Engineer: The target is a MazF family transcriptional regulator from Pseudomonadota: MERLIRGGIHLARLDPAKGAEIGKLRPVALLSAPEILEIDSPLLFVCPLSSRSEPRYASLHVPLSPRDDLKAESFALVEHCRAISRTRLCGPPIARLTESEIEVVLHRLMRLVGL

The starting binder is a nanobody: QVQLVESGGALVQPGGSLRLSCAASGFTLPIDSTRWYRQAPGKEREWVAAIFFFMGFITYEDSVKGRFTISRDDARNTVYLQMNSLKPEDTAVYYCAAETQPPTPYVIDDGDYDHWGQGTQVTVSS

Here is the predicted structure of the unmutated complex.
């Protein structure tokens, strides 16, 4: 069993989705604290990725330069962060966020919730 | 009219190879990803492989990694799945699916942009 690491980017099944929820088969970045990952929690907190960013939401979209198997600029969509079941992950890790990118994503998430 | 057509399914012996094709036609929106799924009798459909065109990655389910290769021919609007070292457990109906980008770049628009083919049968037995 491959160990999950904070900042790891994996493909995930996000369907079914309703309304403005982001769905489909899509890469997500793991944000769960390392302590949660170490205990093999059945739930993971994740941030979905997209190839596009909308200017009106640019303060919530974290640009990611190409790295590893992720070969084009992508965006972490902080407004779409959510909990998912571990069983929604598919395949091996594709890439990883840097530590500074993890910090930016978490900081934007705190702003989203008013902190 | 949007259409995905799989072809190339056949009966092969263990250790054999097949190449599946997924030909796309009639699409007016850009295809964001093409995915291969398979469904064995009595089992749930499972994801096999995906190519994401704009994020620029290809990824595989663990049991097929190293044996299956996804590729594309943009001139023919066709995605291929090269399947090598086939095993009886690879026996299934194989489906391709395509997700298109929405007409606008709105992040919150999750309209129904998934399209599926009808499937092609792959059988691996002696």
């Amino acid at each position: 069993m491959e160990r999950l690491i904070r900042g790891g980017i994996h493909l995930a099944r996000l369907d079914p989705a309703k309304g403005a929820e982001i769905g489909k088969l899509r890469p997500v970045a793991l944000l769960s604290a390392p302590e949660i990952l170490e205990i093999d929690s059945p739930l993971l907190f994740v941030c979905p990725l997209s190839s596009r960013s909308e200017p009106r939401y640019a303060s919530l979209h974290v640009p990611l330069s190409p790295r590893d198997d992720l070969k084009a600029e992508s965006f972490a969509l902080v407004e779409h962060c959510r909990a998912i079941s571990r069983t929604r992950l598919c395949g091996p890790p594709i890439a990883r966020l840097t530590e500074s990118e993890i910090e930016v994503v978490l900081h934007r998430l705190m702003r989203l919730v008013g902190l | 009219q949007v259409q995905l057509v799989e072809s190339g399914g056949a009966l092969v012996q263990p250790g054999g190879s097949l190449r599946l094709s997924c030909a796309a036609s009639g699409f007016t929106l850009p295809i964001d990803s093409t995915r291969w799924y398979r469904q064995a009798p009595g089992k749930e459909r499972e994801w096999v492989a995906a190519i994401f065109f704009f994020m620029g990655f290809i990824t595989y389910e663990d049991s097929v990694k190293g044996r299956f290769t996804i590729s594309r021919d943009d001139a023919r609007n066709t995605v291929y799945l090269q399947m090598n070292s086939l095993k009886p457990e690879d026996t299934a109906v194989y489906y391709c699916a395509a997700e298109t980008q929405p007409p606008t770049p709105y992040v919150i628009d999750d309209g129904d942009y998934d399209h599926w083919g009808q499937g092609t049968q792959v059988t691996v037995s002696s």

How does it sit?

Analyst: The structures are computer models, and every outcome is predicted from them rather than measured. With each chain numbered sequentially, the binder's framework W47 and CDR2 residues F52 and F57 cover a hydrophobic patch around target L11. Binder M55 nestles among target P27, S50, S51, L70 and S74, its backbone hydrogen-bonding to those of K71 and A72. CDR3 meets the target's more polar loops, around K24, R52 and E54.

Engineer: Would a variant with P102→K and D110→E lose grip on the target?

Analyst: Yes, its predicted grip loosens greatly. In CDR3, P102 only grazes target R52, and D110 target A17 and G19. The variant has no reliable placement, and such light contacts don't explain why.

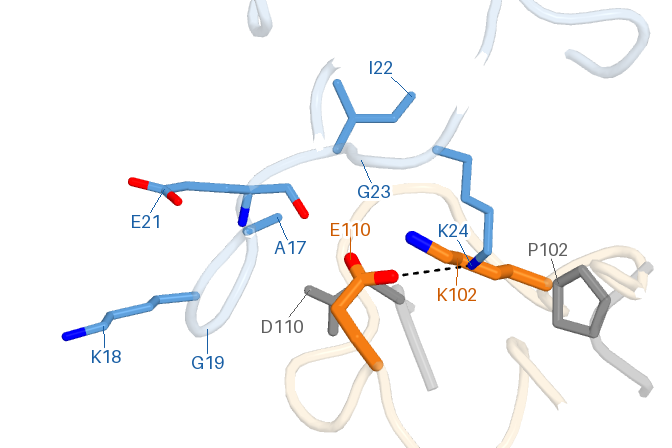
P102→K and D110→E near target A17, G19 and K24, with old side chains grey, new ones orange and target residues blue. The close-ups each come from a single predicted structure, whose polar contacts are dashed; a bond that most other predictions lack is treated as absent in the text.

Engineer: Good or bad for binding: F57→M, D112→R and D114→W?

Analyst: Very bad, by prediction. F57 rests against target L11, P27, L70 and I94, while neither CDR3 aspartate makes lasting contact. No clear binding mode remains. Losing the ring or making CDR3 more positive could be responsible.

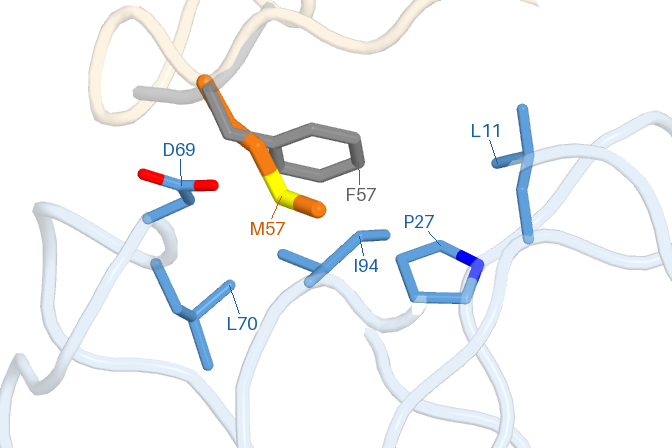
F57→M laid onto the earlier pose, with target L11, P27, L70 and I94.

Engineer: Does Q101→S favour or disfavour binding?

Analyst: It disfavours predicted binding. Q101 in CDR3 lies against target R52, and with serine the pose becomes uncertain. Serine is polar too, but probably too short to supply that packing.

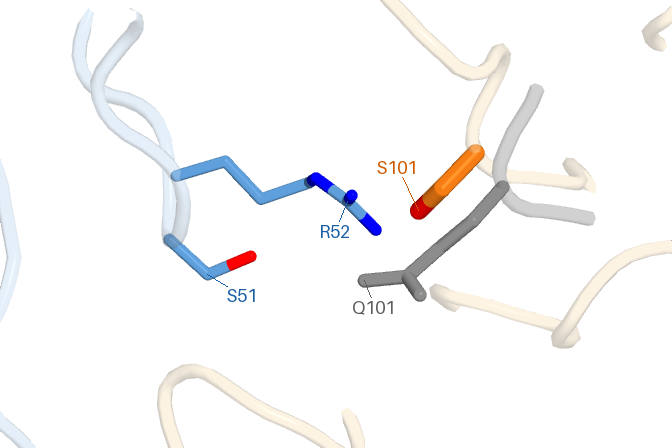
Q101→S beside target S51 and R52.

Engineer: Do F52→L and T59→I improve recognition of the target?

Analyst: No, modelled recognition worsens sharply, so the start remains the current lead. In CDR2, F52 presses on target L11 and L25, while T59 skims L11, P92 and I94. The variant finds no dependable fit. Leucine may not replace the broad aromatic face, though the trial doesn't separate the substitutions.

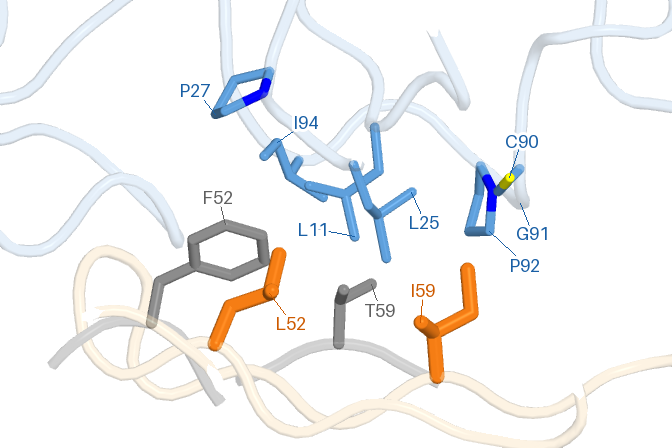
F52→L and T59→I with target L11, L25, P92 and I94.

Engineer: Would G111→D loosen the grip?

Analyst: No, the computed grip tightens, and this becomes the current lead. The CDR3 glycine hardly reaches target K24, whereas aspartate forms a salt bridge with it, the likely source of the gain. Binder D110 also gains a backbone hydrogen bond to that lysine, and binder P105 now meets target E54.

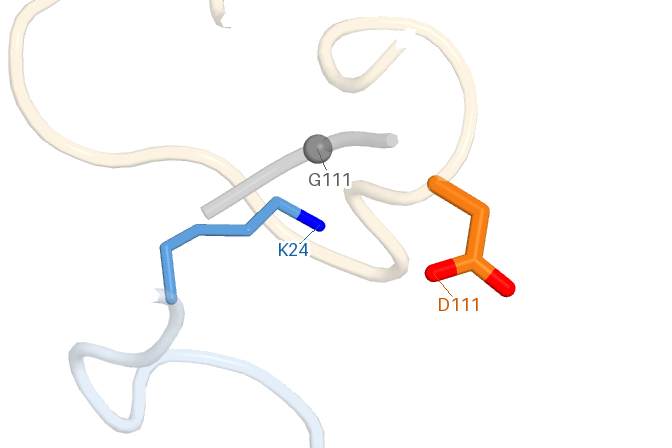
G111→D beside target K24, with the old binder laid onto the new pose.

Engineer: Are T59→A and I108→M good or bad for binding?

Analyst: Bad, in the prediction. Position 59 stays marginal, brushing target L11 and I94 instead of L11 and P92. In CDR3, I108 sits against target G19, which methionine only grazes, and binder W47 loses its packing with target G91. Looser packing plausibly explains the decline, whichever substitution causes it.

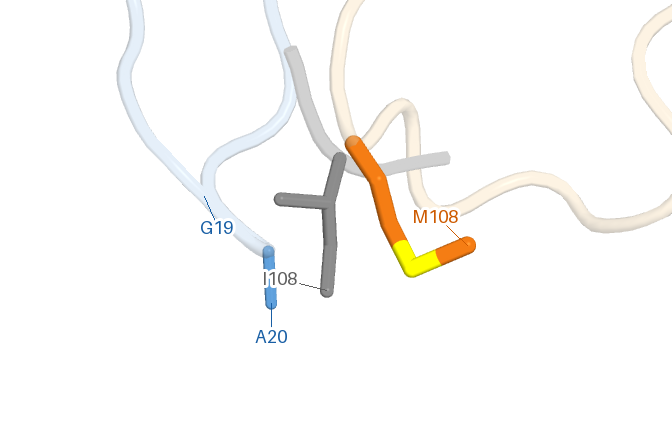
I108→M beside target G19 and A20.

Engineer: Comment on whether F52→E, G56→Q and P105→W favour binding.

Analyst: They strongly disfavour modelled binding. In the current lead, F52 contacts target L11 and R26, G56 lightly touches target D69 and K71, and P105 leans on target E54. The variant cannot be placed reliably. A charge on the hydrophobic patch could be costly, as could bulk in place of glycine or proline.

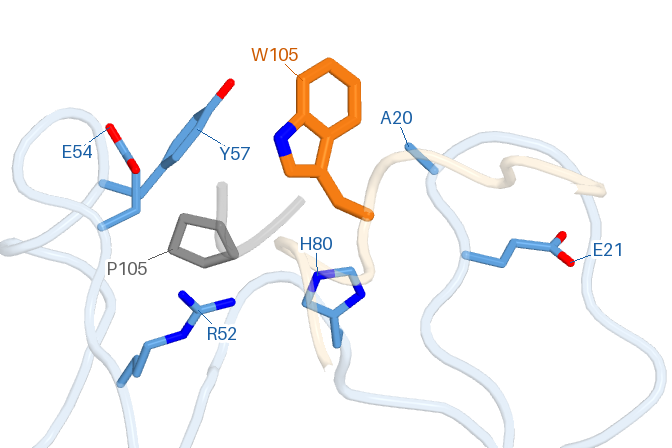
P105→W laid onto the earlier pose, with target R52, E54 and Y57.

Engineer: Do M55→S and Y106→L confer better recognition?

Analyst: No, predicted recognition is far worse. M55 fills the niche around target P27 and L70, and Y106 in CDR3 lies against target E54. No convincing pose emerges afterwards. Serine would probably leave that niche underfilled, though losing the tyrosine may contribute.

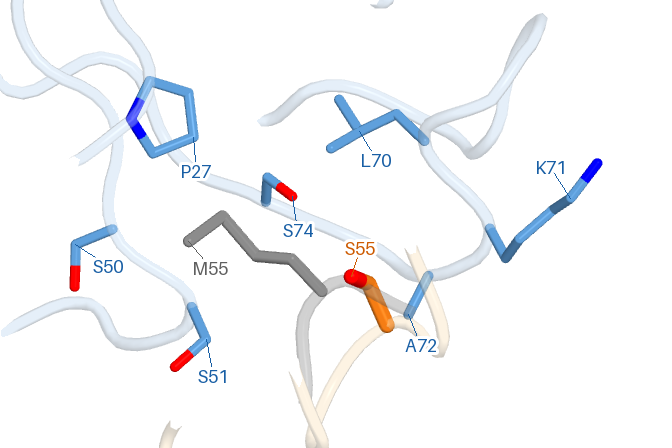
M55→S laid onto the earlier pose, with target P27, S50, L70 and S74.

Engineer: With F57→I and Y106→R, would the binder lose grip?

Analyst: No, its grip is expected to tighten, and both carry forward. I57 keeps target P27, L70 and I94 but gives up L11 and D69. Meanwhile binder F52 gains target P27, and binder T59 settles against target L11. R106 trades the tyrosine's packing on target E54 for a glancing touch on R52. The smaller isoleucine may let its neighbours sit closer, but neither substitution is tested alone.

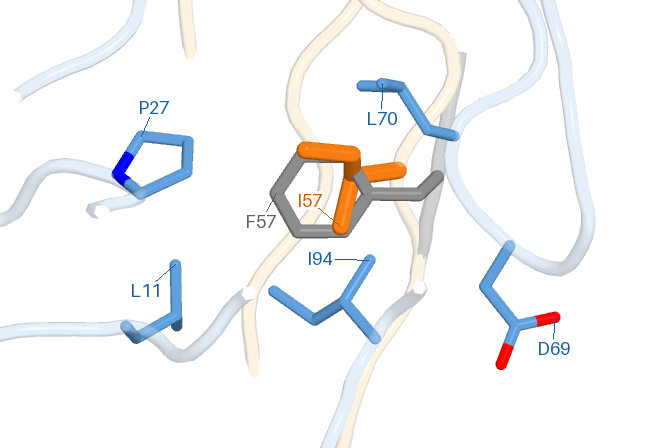
F57→I among target L11, P27, D69, L70 and I94.

Engineer: Good or bad for binding: Q101→D?

Analyst: Very bad, as modelled. Q101 now hydrogen-bonds to target S51 as well as lying against R52. Aspartate might seem suited to a nearby arginine, yet it leaves no trustworthy pose. With serine also faring worse, glutamine's reach appears to matter.

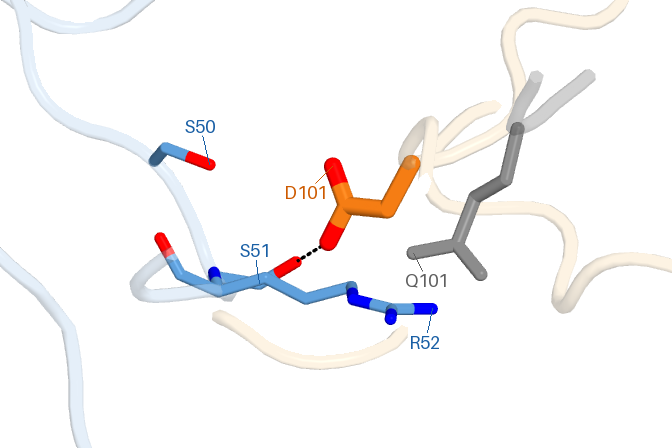
Q101→D beside target S50, S51 and R52.

Engineer: Do P102→Q and D109→L favour or disfavour binding?

Analyst: They heavily disfavour predicted binding. The P102 backbone hydrogen-bonds to target R52, while D109 sits near the similarly charged target D15. Leucine would remove that repulsion, but the variant's placement is unresolved. Both trials replacing P102 fare badly, so its rigidity may support CDR3, though each includes another substitution.

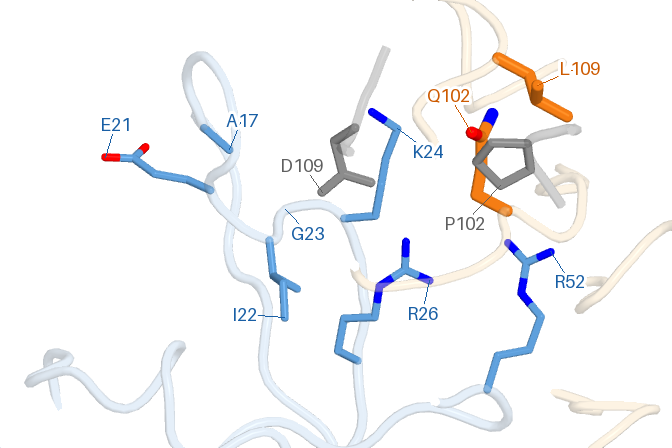
D109→L and P102→Q laid onto the earlier pose, with target K24, R26 and R52.

Engineer: Is recognition improved by T59→S, T100→E and D109→G?

Analyst: Yes, computed recognition improves, and all three enter the current lead. G109 sheds the charge near target D15 and skims G23, K24 and R26, while binder I108 gains packing on target I22 and R26. S59 touches target L11 more lightly than threonine, and position 100 has no steady contact either way. Binder R35 loses target L25, and binder Q101 its hydrogen bond to target S51. Reduced repulsion may outweigh those losses, but the credit cannot be divided.

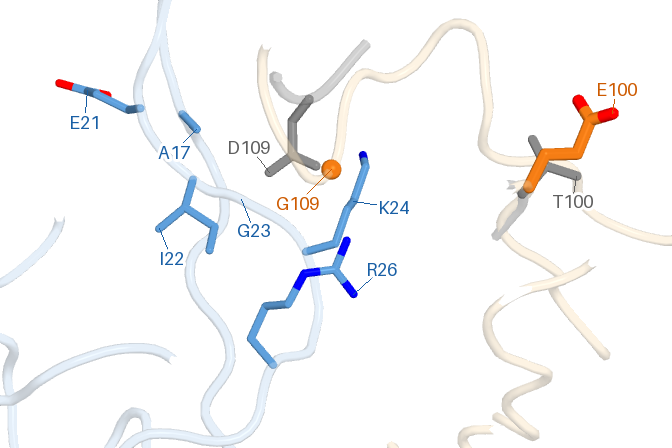
D109→G and T100→E with target I22, G23, K24 and R26.

Engineer: Would E99→D and G109→D cost the binder grip?

Analyst: No, the predicted grip tightens, and both are kept. In CDR3, D99 still lies against target K24 and forms a salt bridge with it, whereas glutamate pairs with target R26. The restored D109 now hydrogen-bonds to the target G19 backbone through both backbone and side chain. Binder R35, Q101 and T104 regain their links to target L25, S51 and R52 respectively, although binder W47 loses target L25, and binder I108 loses target I22 and R26. Aspartate's value at 109 seems to depend on how the surrounding loop sits.

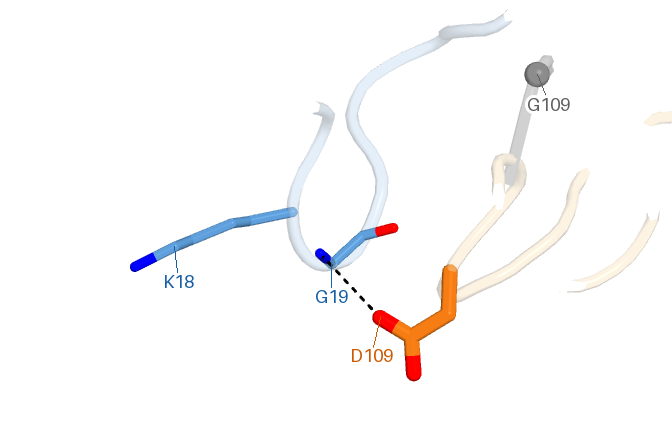
G109→D beside target K18 and G19, with the old binder laid onto the new pose.

Engineer: I57→W with I108→L: good or bad?

Analyst: Very bad for predicted binding. I57 fits against target P27, L70 and I94, and I108 against target G19 and A20. The variant has no settled pose. Tryptophan may be too bulky, or leucine's different branching may suit the loop less.

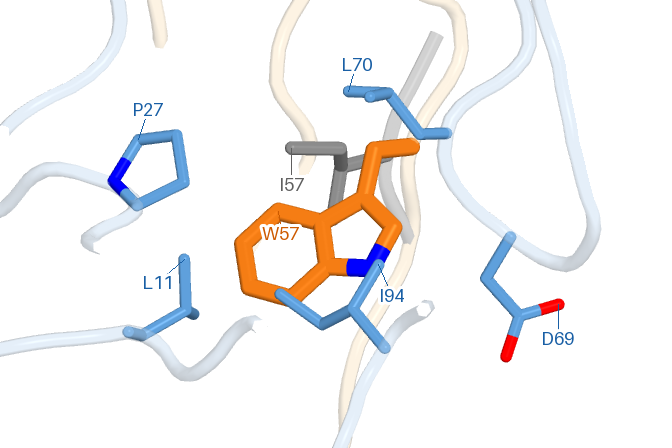
I57→W laid onto the earlier pose, with target P27, L70 and I94.

Engineer: Comment on whether G56→W and D111→Y favour binding.

Analyst: They greatly disfavour computed binding. G56 brushes target D69 and K71. D111 now lies against target D15 and A17 and hydrogen-bonds to the backbones of A17 and K24. No reliable fit survives, and either large ring could crowd its site.

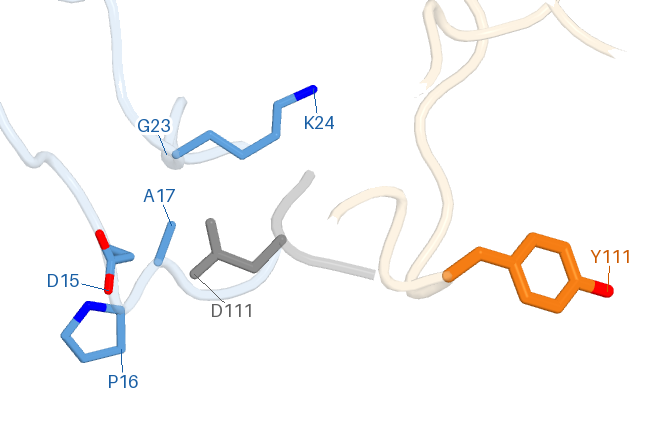
D111→Y laid onto the earlier pose, with target D15, A17 and K24.

Engineer: Does G56→I alone improve recognition?

Analyst: No, predicted recognition is far worse. Despite glycine's slight contact with target D69 and K71, replacing it is enough to leave the pose in doubt. This CDR2 position probably needs glycine's backbone freedom or small size, which also fits the glutamine and tryptophan trials.

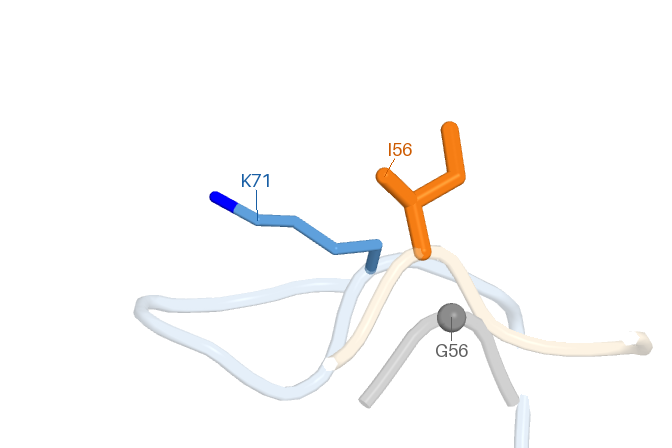
G56→I laid onto the earlier pose, beside target K71.

Engineer: Which design is best overall?

Analyst: The one carrying F57→I, T59→S, E99→D, T100→E, Y106→R and G111→D. It is predicted to bind far better than the start, with a confidently modelled interface: QVQLVESGGALVQPGGSLRLSCAASGFTLPIDSTRWYRQAPGKEREWVAAIFFFMGIISYEDSVKGRFTISRDDARNTVYLQMNSLKPEDTAVYYCAADEQPPTPRVIDDDDYDHWGQGTQVTVSS

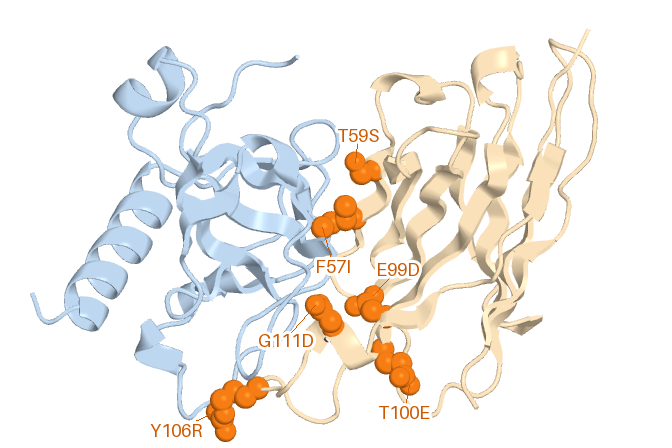
The final complex, with target pale blue, binder pale orange and side chains that differ from the start as orange spheres.

Engineer: What does this target want from a binder?

Analyst: The predictions favour hydrophobic cover for target L11, L25, P27, L70 and I94, supplied by the binder's aromatic W47 and F52, long M55 and compact I57, with glycine kept at 56.

In CDR3 they favour short acidic side chains. Binder D99 and D110 form salt bridges with target K24, the latter also pairs with target R26, and binder D109 and D111 hydrogen-bond to the target's loop backbone. Around target S51 and R52, they favour a glutamine at binder position 101, alongside backbone hydrogen bonds from P102 and T104.

The clearest things to avoid are shortening Q101 and enlarging G56. Replacing binder F52, M55, P102 or I108, or putting tryptophan at 57 or tyrosine at 111, also looks unfavourable, though that evidence comes only from combined substitutions.